# Reshaping a nanobody against a PSMD12/CSN4-like domain

Let us begin with a phenylalanine, sitting in a loop among leucine, methionine and valine side chains. It marked the site on our target, a PSMD12/CSN4-like N-terminal domain-containing protein from Rhabditida.

The target: MAGRSGRMGDQKDVLIEPIKAGPRTDQELMAHMAAQVGDGRLFKMDVDYTSQVDEAIPKANAIAAKGDVAAALDSLTNLEKLTRLGSDMKSNTRIVQHMVKLCFDGKKWDLLNDTILTLSKKRLIIKVAIAKMVRDACEMVEKMPNEETKMKLVDTLRTVTAGKASIH

The starting nanobody: QVQLVESGGGLVQPGGSLRLSCAASGFEFKYFILSWVRQAPGEGFEWVSSINPNGNTEDGDSAKGRFTTSRDDAKNTLYLQMSNLQPEDTGVYYCATETVDKYDELGISWGQGTQVTVSS

Co-folded model of the target and the binder:
């Protein structure tokens, strides 16, 4: 029975660490493995997320149709990350534009501004996706219901474009 | 939290077959690239194979022609079908996945491994 007791046998004994590290520094392990396996092929595969985005968008629309736009955005968050970090430019652009559209269609103006700001500040942003998001949001300015919401969106767009000369 | 649990290892004679499984939880399995990696006694890590969300695989030299990697997204399970096993295939077999935390930092999670022993 000795081989099984160190993993799930007791709450206190679980913390005695039969394995020193667990996966708390996965990047150190990744670097070690990459050095040993050569060209880093572990995770260097192209992924086409088109079908996953095709499935995710209707589900997000259904959530938003029930009035919970924030939950609809949450349902797209993982695909946004993966398409951005995996350089699937077309799929990331589709998701980014749709997240902004969900906020606009749901008339969630604060969430619209927060979403634009958040997406523009992600690591490894895809510049074409951000440029199209900004273009879409510029067209929304004329459709704001009052001057207050219009000026907040203009201020948001100024913030996003302040450090990105190529998006003007 | 991300968990990967390998199983299906064991003792097998040369020329035999084994099917390894990796049960995954705590993340959206269908969106991620998954890999098999092995470590022979006294050796470093060797990449065995990878499979992407589209079902495409890439195999390391040791796997070509003998090992088949597959995934079942409905069951959140990665498989490695090994055939014509030789003593040189002896080692601990790990599954691994690249994940992204809430700060958009890339990390790798992998399991505890499963022992494969090929001996006559």
């Amino acid at each position: 029975m000795a081989g099984r007791s160190g993993r799930m046998g007791d709450q206190k004994d679980v913390l005695i660490e039969p394995i020193k590290a667990g996966p708390r520094t996965d990047q150190e392990l990744m670097a070690h493995m990459a050095a040993q396996v050569g060209d880093g092929r572990l995770f260097k595969m192209d992924v086409d997320y088109t079908s996953q985005v095709d499935e995710a968008i209707p589900k997000a629309n259904a959530i938003a149709a029930k009035g919970d736009v924030a939950a609809a955005l949450d349902s797209l968050t993982n695909l946004e990350k993966l398409t951005r970090l995996g350089s699937d430019m077309k799929s990331n652009t589709r998701i980014v534009q749709h997240m902004v559209k969900l906020c606009f269609d749901g008339k969630k103006w604060d969430l619209l501004n927060d979403t634009i700001l958040t997406l523009s500040k992600k690591r490894l942003i895809i510049k074409v996706a951000i440029a199209k998001m900004v273009r879409d949001a510029c067209e929304m300015v004329e459709k704001m219901p009052n001057e207050e919401t219009k000026m907040k969106l203009v201020d948001t767009l100024r913030t996003v474009t302040a450090g990105k000369a190529s998006i003007h | 939290q991300v968990q990967l649990v390998e199983s299906g290892g064991g003792l097998v004679q040369p020329g035999g077959s084994l099917r390894l499984s990796c049960a995954a939880s705590g993340f959206e399995f269908k969106y991620f690239i998954l890999s098999w990696v092995r470590q022979a006694p006294g050796e470093g890590f060797e990449w065995v194979s990878s499979i992407n969300p589209n079902g495409n695989t890439e195999d390391g030299d040791s796997a070509k022609g003998r090992f088949t990697t597959s995934r079942d997204d409905a069951k959140n399970t990665l498989y490695l079908q090994m055939s014509n096993l030789q003593p040189e295939d002896t080692g601990v077999y790990y599954c691994a996945t690249e994940t992204v935390d809430k700060y958009d930092e890339l990390g790798i999670s992998w399991g505890q491994g499963t022992q494969v022993t090929v001996s006559s």

Every structure here was predicted, and every binding outcome came from scoring those modelled interfaces, not from measurement. Numbering ran sequentially along each chain, without an antibody scheme. Each candidate was built on, and compared with, the best design so far, our baseline.

## I33→G and I108→L

With I33→G in CDR1 and I108→L in CDR3, predicted affinity decreased sharply. Both isoleucines had rested on that target phenylalanine, F43, and I33 also met target M45 and V47. No reliable pose emerged, plausibly because glycine left this hydrophobic patch uncovered.

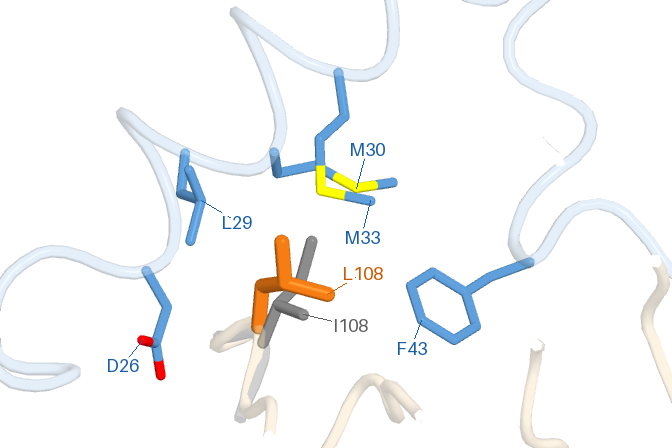
I108→L near target M30 and F43, with the variant laid onto the earlier pose, the old side chain gray, the new orange and the target blue. Here and below, any dashes link polar atoms that lie close in one sampled model; some don't hold up in repeat predictions, and the text doesn't count them.

## Y31→F and I108→H

Pairing Y31→F in CDR1 with I108→H scored below the baseline. Phenylalanine kept tyrosine's contacts with target Y49, Q52, L79 and L82. The more polar histidine retained target F43 but lost M30, making it the likelier cause.

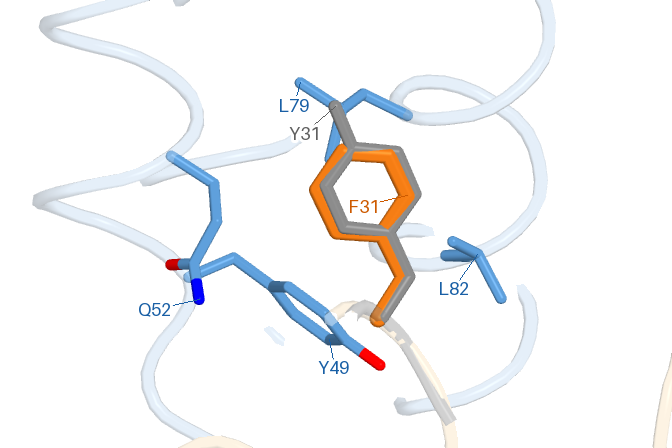
Y31→F beside target Y49, Q52, L79 and L82, with the old binder laid onto the new pose.

## I33→F and E105→R

The candidate carrying I33→F and, in CDR3, E105→R was predicted to bind far worse. Its placement was uncertain, so we can only infer why: the ring may have crowded the target's loop, while arginine reversed a charge that had paired with target R123.

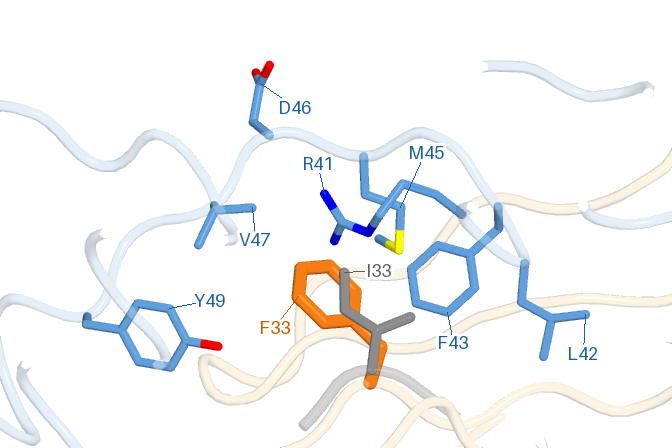
I33→F among target F43, M45 and V47.

## Y31→L and N54→V

Combining Y31→L with N54→V in CDR2 proved far inferior by the score. Binder Y31 had leaned against target L79 and L82, and N54 had hydrogen-bonded to target D48's backbone, which valine's side chain cannot do. There was no trustworthy complex to inspect.

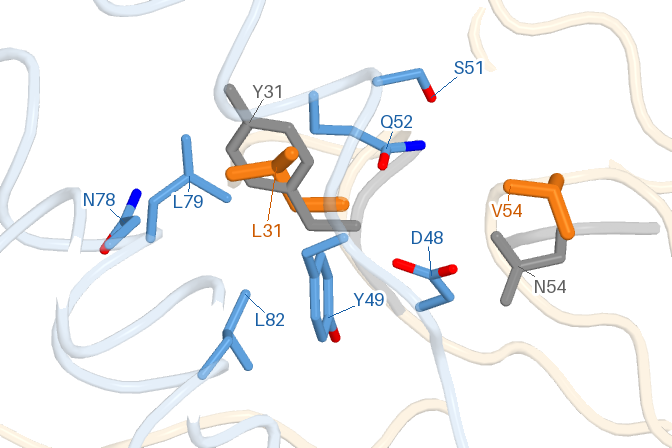
Y31→L and N54→V near target D48, Q52, L79 and L82.

## Y31→L and E58→Y

Predicted affinity decreased when Y31→L came with E58→Y in CDR2. Leucine preserved the old contacts and added target N78, but the new tyrosine only grazed target M45, where glutamate had nestled. The binder also shifted, separating its framework W110 from target M33.

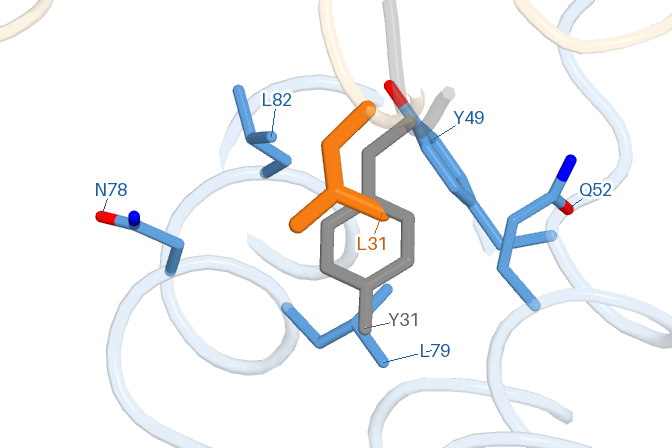
Y31→L beside target Q52, N78, L79 and L82.

## N54→V and D104→I

Next, N54→V with D104→I in CDR3 scored below the baseline. Valine lost the hydrogen bond to target D48, and isoleucine gave up salt bridges to target R84 and K122. New backbone bonds to target K81 in the altered pose apparently did not compensate.

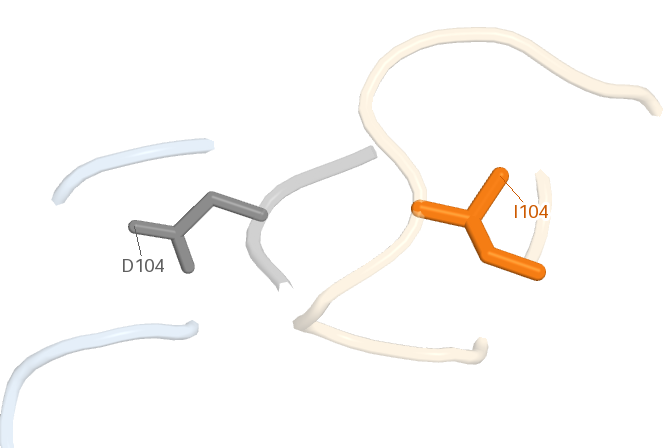
D104→I, with the old binder laid onto the new pose and no target residue near enough to draw.

## I33→F and L106→I

With I33→F and the CDR3 change L106→I, the nanobody was predicted to bind far worse. It could not be placed convincingly. Since L106 had only brushed target L85, suspicion fell again on the bulky ring, although that change was never tested alone.

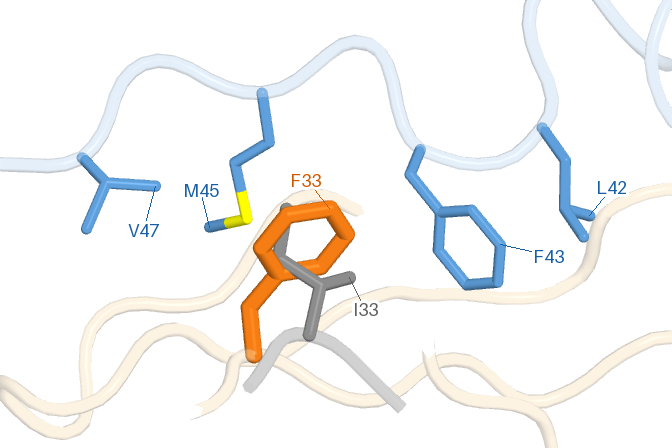
I33→F beside target L42, F43, M45 and V47.

## F32→Y and N52→D

Predicted affinity increased with F32→Y in CDR1 and N52→D in CDR2, and both entered the baseline. Tyrosine kept target L82 and gained a hydrogen bond to N78, presumably through its hydroxyl. Aspartate stayed against target M45 but lost the bond to D46's backbone. As the pose adjusted, binder N54 also bonded to target Q52.

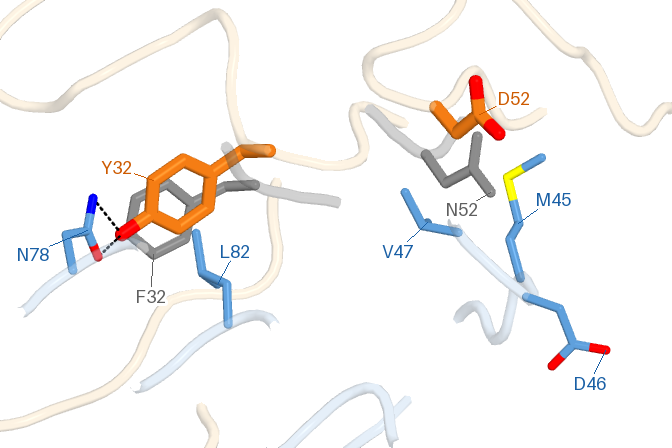
N52→D and F32→Y with target M45, D46, N78 and L82.

## Y31→S and N56→V

The candidate with Y31→S and, in CDR2, N56→V scored far below the new baseline. No dependable pose remained. Binder N56 had hardly reached target M45, so the likelier problem was serine being too small to replace a ring lying against target Q52 and L79.

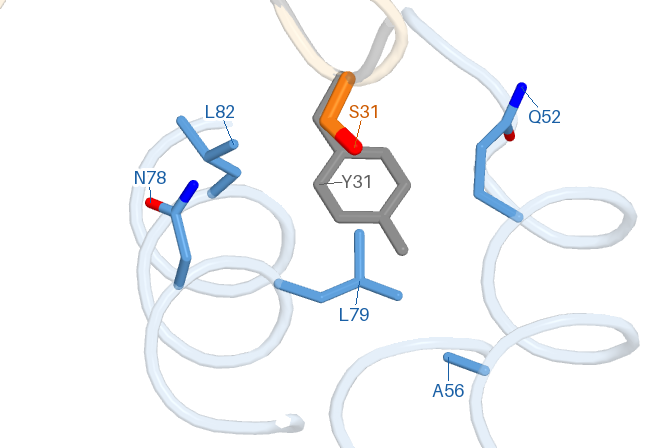
Y31→S near target Q52, L79 and L82, with the variant laid onto the earlier pose.

## Y32→A and T57→V

Making Y32→A with T57→V in CDR2 left predicted affinity about the same, and the baseline stood. Alanine let go of target N78 and L82, while binder position 57 remained peripheral. New contacts, including binder F45 with target H32, may have offset the loss.

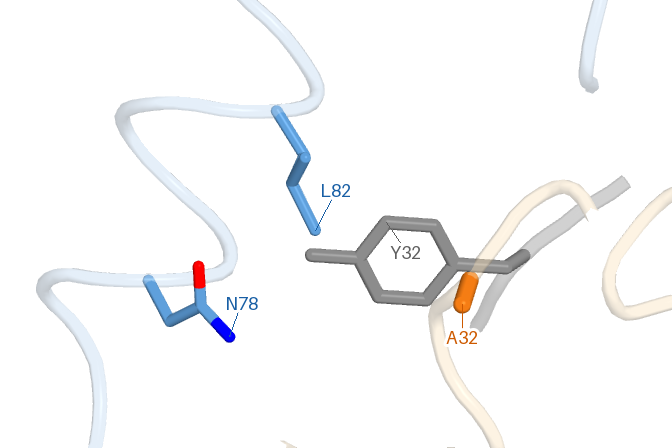
Y32→A beside target N78 and L82.

## V100→Y and G107→S

The CDR3 changes V100→Y and G107→S were together superior by the score and were carried forward. Valine had touched target K81 and L85; tyrosine lay against L82 and L85 and hydrogen-bonded to target R41. Binder position 107 made no lasting contact either way, suggesting that the ring's reach mattered, though serine might have influenced the loop's shape.

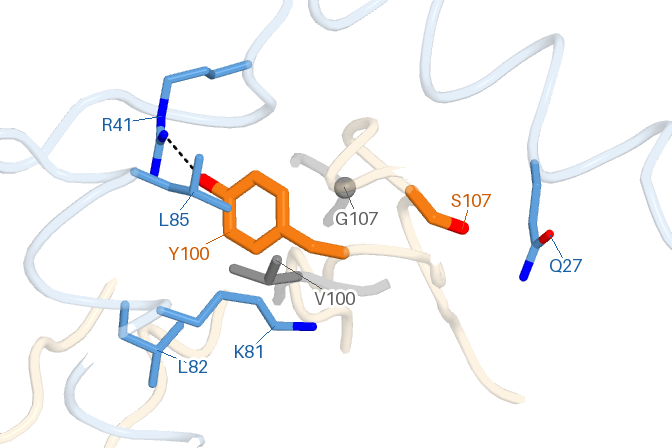
V100→Y and G107→S with target R41, K81, L82 and L85.

## Y31→L and L106→P

Joining Y31→L with L106→P gave a candidate predicted to bind better, and it became the baseline. Leucine held target Q52, L79 and L82, though the backbone bond to Y49 disappeared. Proline gave up contact with target R41, and in the shifted pose binder S35 and S50 regained hydrogen bonds to target L42's backbone. Recall that Y31→L had featured in lower-scoring candidates: perhaps proline's stiffening of CDR3, or the intervening changes, made the difference.

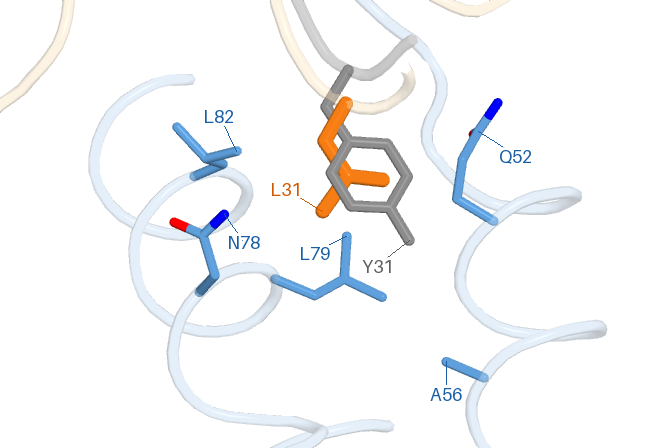
Y31→L among target Q52, A56, L79 and L82.

## L31→I and Y100→K

Predicted affinity decreased steeply with L31→I and Y100→K. Isoleucine traded target Q52, L79 and L82 for N78, and lysine abandoned target K81, L82 and L85. Branching nearer the backbone may have spoiled isoleucine's fit, and target K81 and R84 may have repelled the lysine.

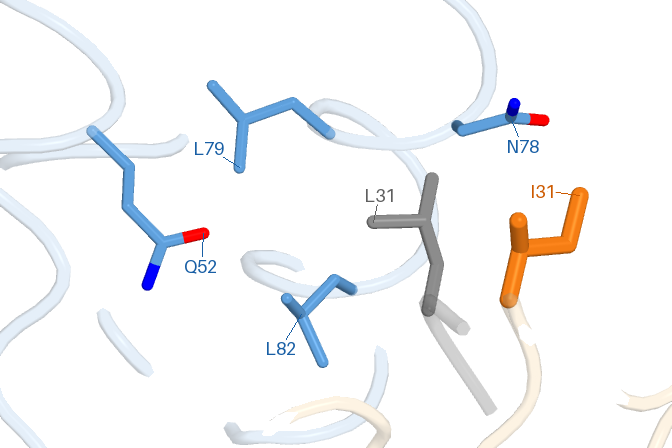
L31→I near target Q52, N78, L79 and L82.

## L31→G and I33→P

The pair L31→G and I33→P was far inferior by the score. Glycine offered only a backbone bond to target Y49, and proline lost target F43 while merely skimming M45 and V47. CDR1 had surrendered much of its hydrophobic contact, a plausible explanation.

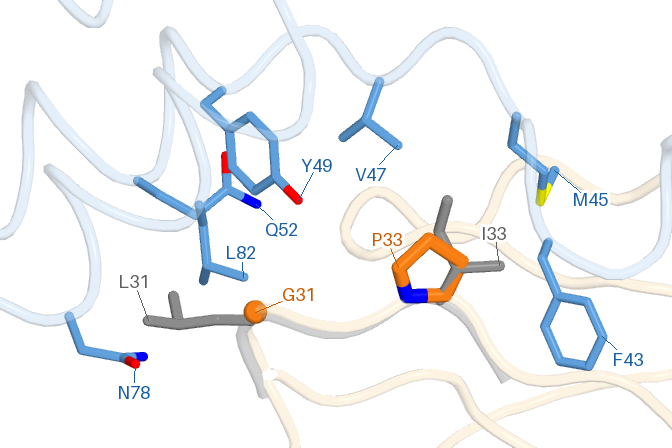
I33→P and L31→G with target F43, M45, V47, Y49 and L82.

## Y100→K and S107→V

With Y100→K and S107→V, the candidate scored far below the baseline. No credible pose was found. Binder S107 had scarcely met target M30, so replacing the ring against target K81, L82 and L85 with a positive charge seemed the greater liability.

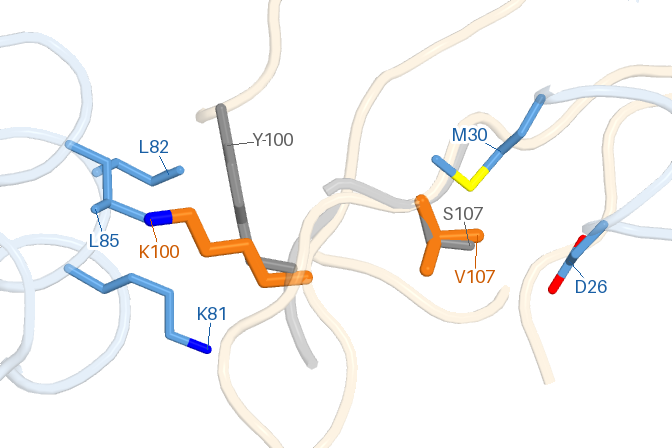
Y100→K and S107→V near target M30, K81, L82 and L85, with the variant laid onto the earlier pose.

## Y31→L, F32→Y, N52→D, V100→Y, L106→P and G107→S together

The best design carried these changes, had a confidently modelled interface, and was predicted to bind far better than the start.

Its sequence: QVQLVESGGGLVQPGGSLRLSCAASGFEFKLYILSWVRQAPGEGFEWVSSIDPNGNTEDGDSAKGRFTTSRDDAKNTLYLQMSNLQPEDTGVYYCATETYDKYDEPSISWGQGTQVTVSS

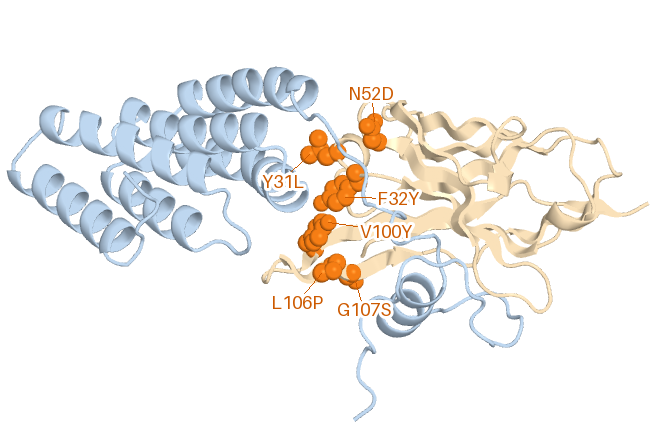
The final complex, with the target pale blue, the binder pale orange and the changed side chains as orange spheres.

So what did this target want? The predictions favored hydrophobic side chains of the appropriate size: isoleucine at binder position 33 over target F43, M45 and V47; leucine or, depending on context, tyrosine at 31 against target L79 and L82; and tyrosine at 100 against target L82 and L85. Binder I108 added cover for target F43, and framework V37, F45, W47 and W110 extended the interface.

Around that core, the favored design kept polar partners: binder S35, S50 and N54 for the target's loop backbone, and acidic D104 and E105 for target R84 and R123. Binder position 32 appeared more forgiving.

Because changes always came in pairs, individual blame remained an inference. Still, the predictions favored avoiding glycine, proline or phenylalanine at binder position 33, tiny residues or isoleucine at 31, lysine at 100, and loss of the acids at 104 and 105.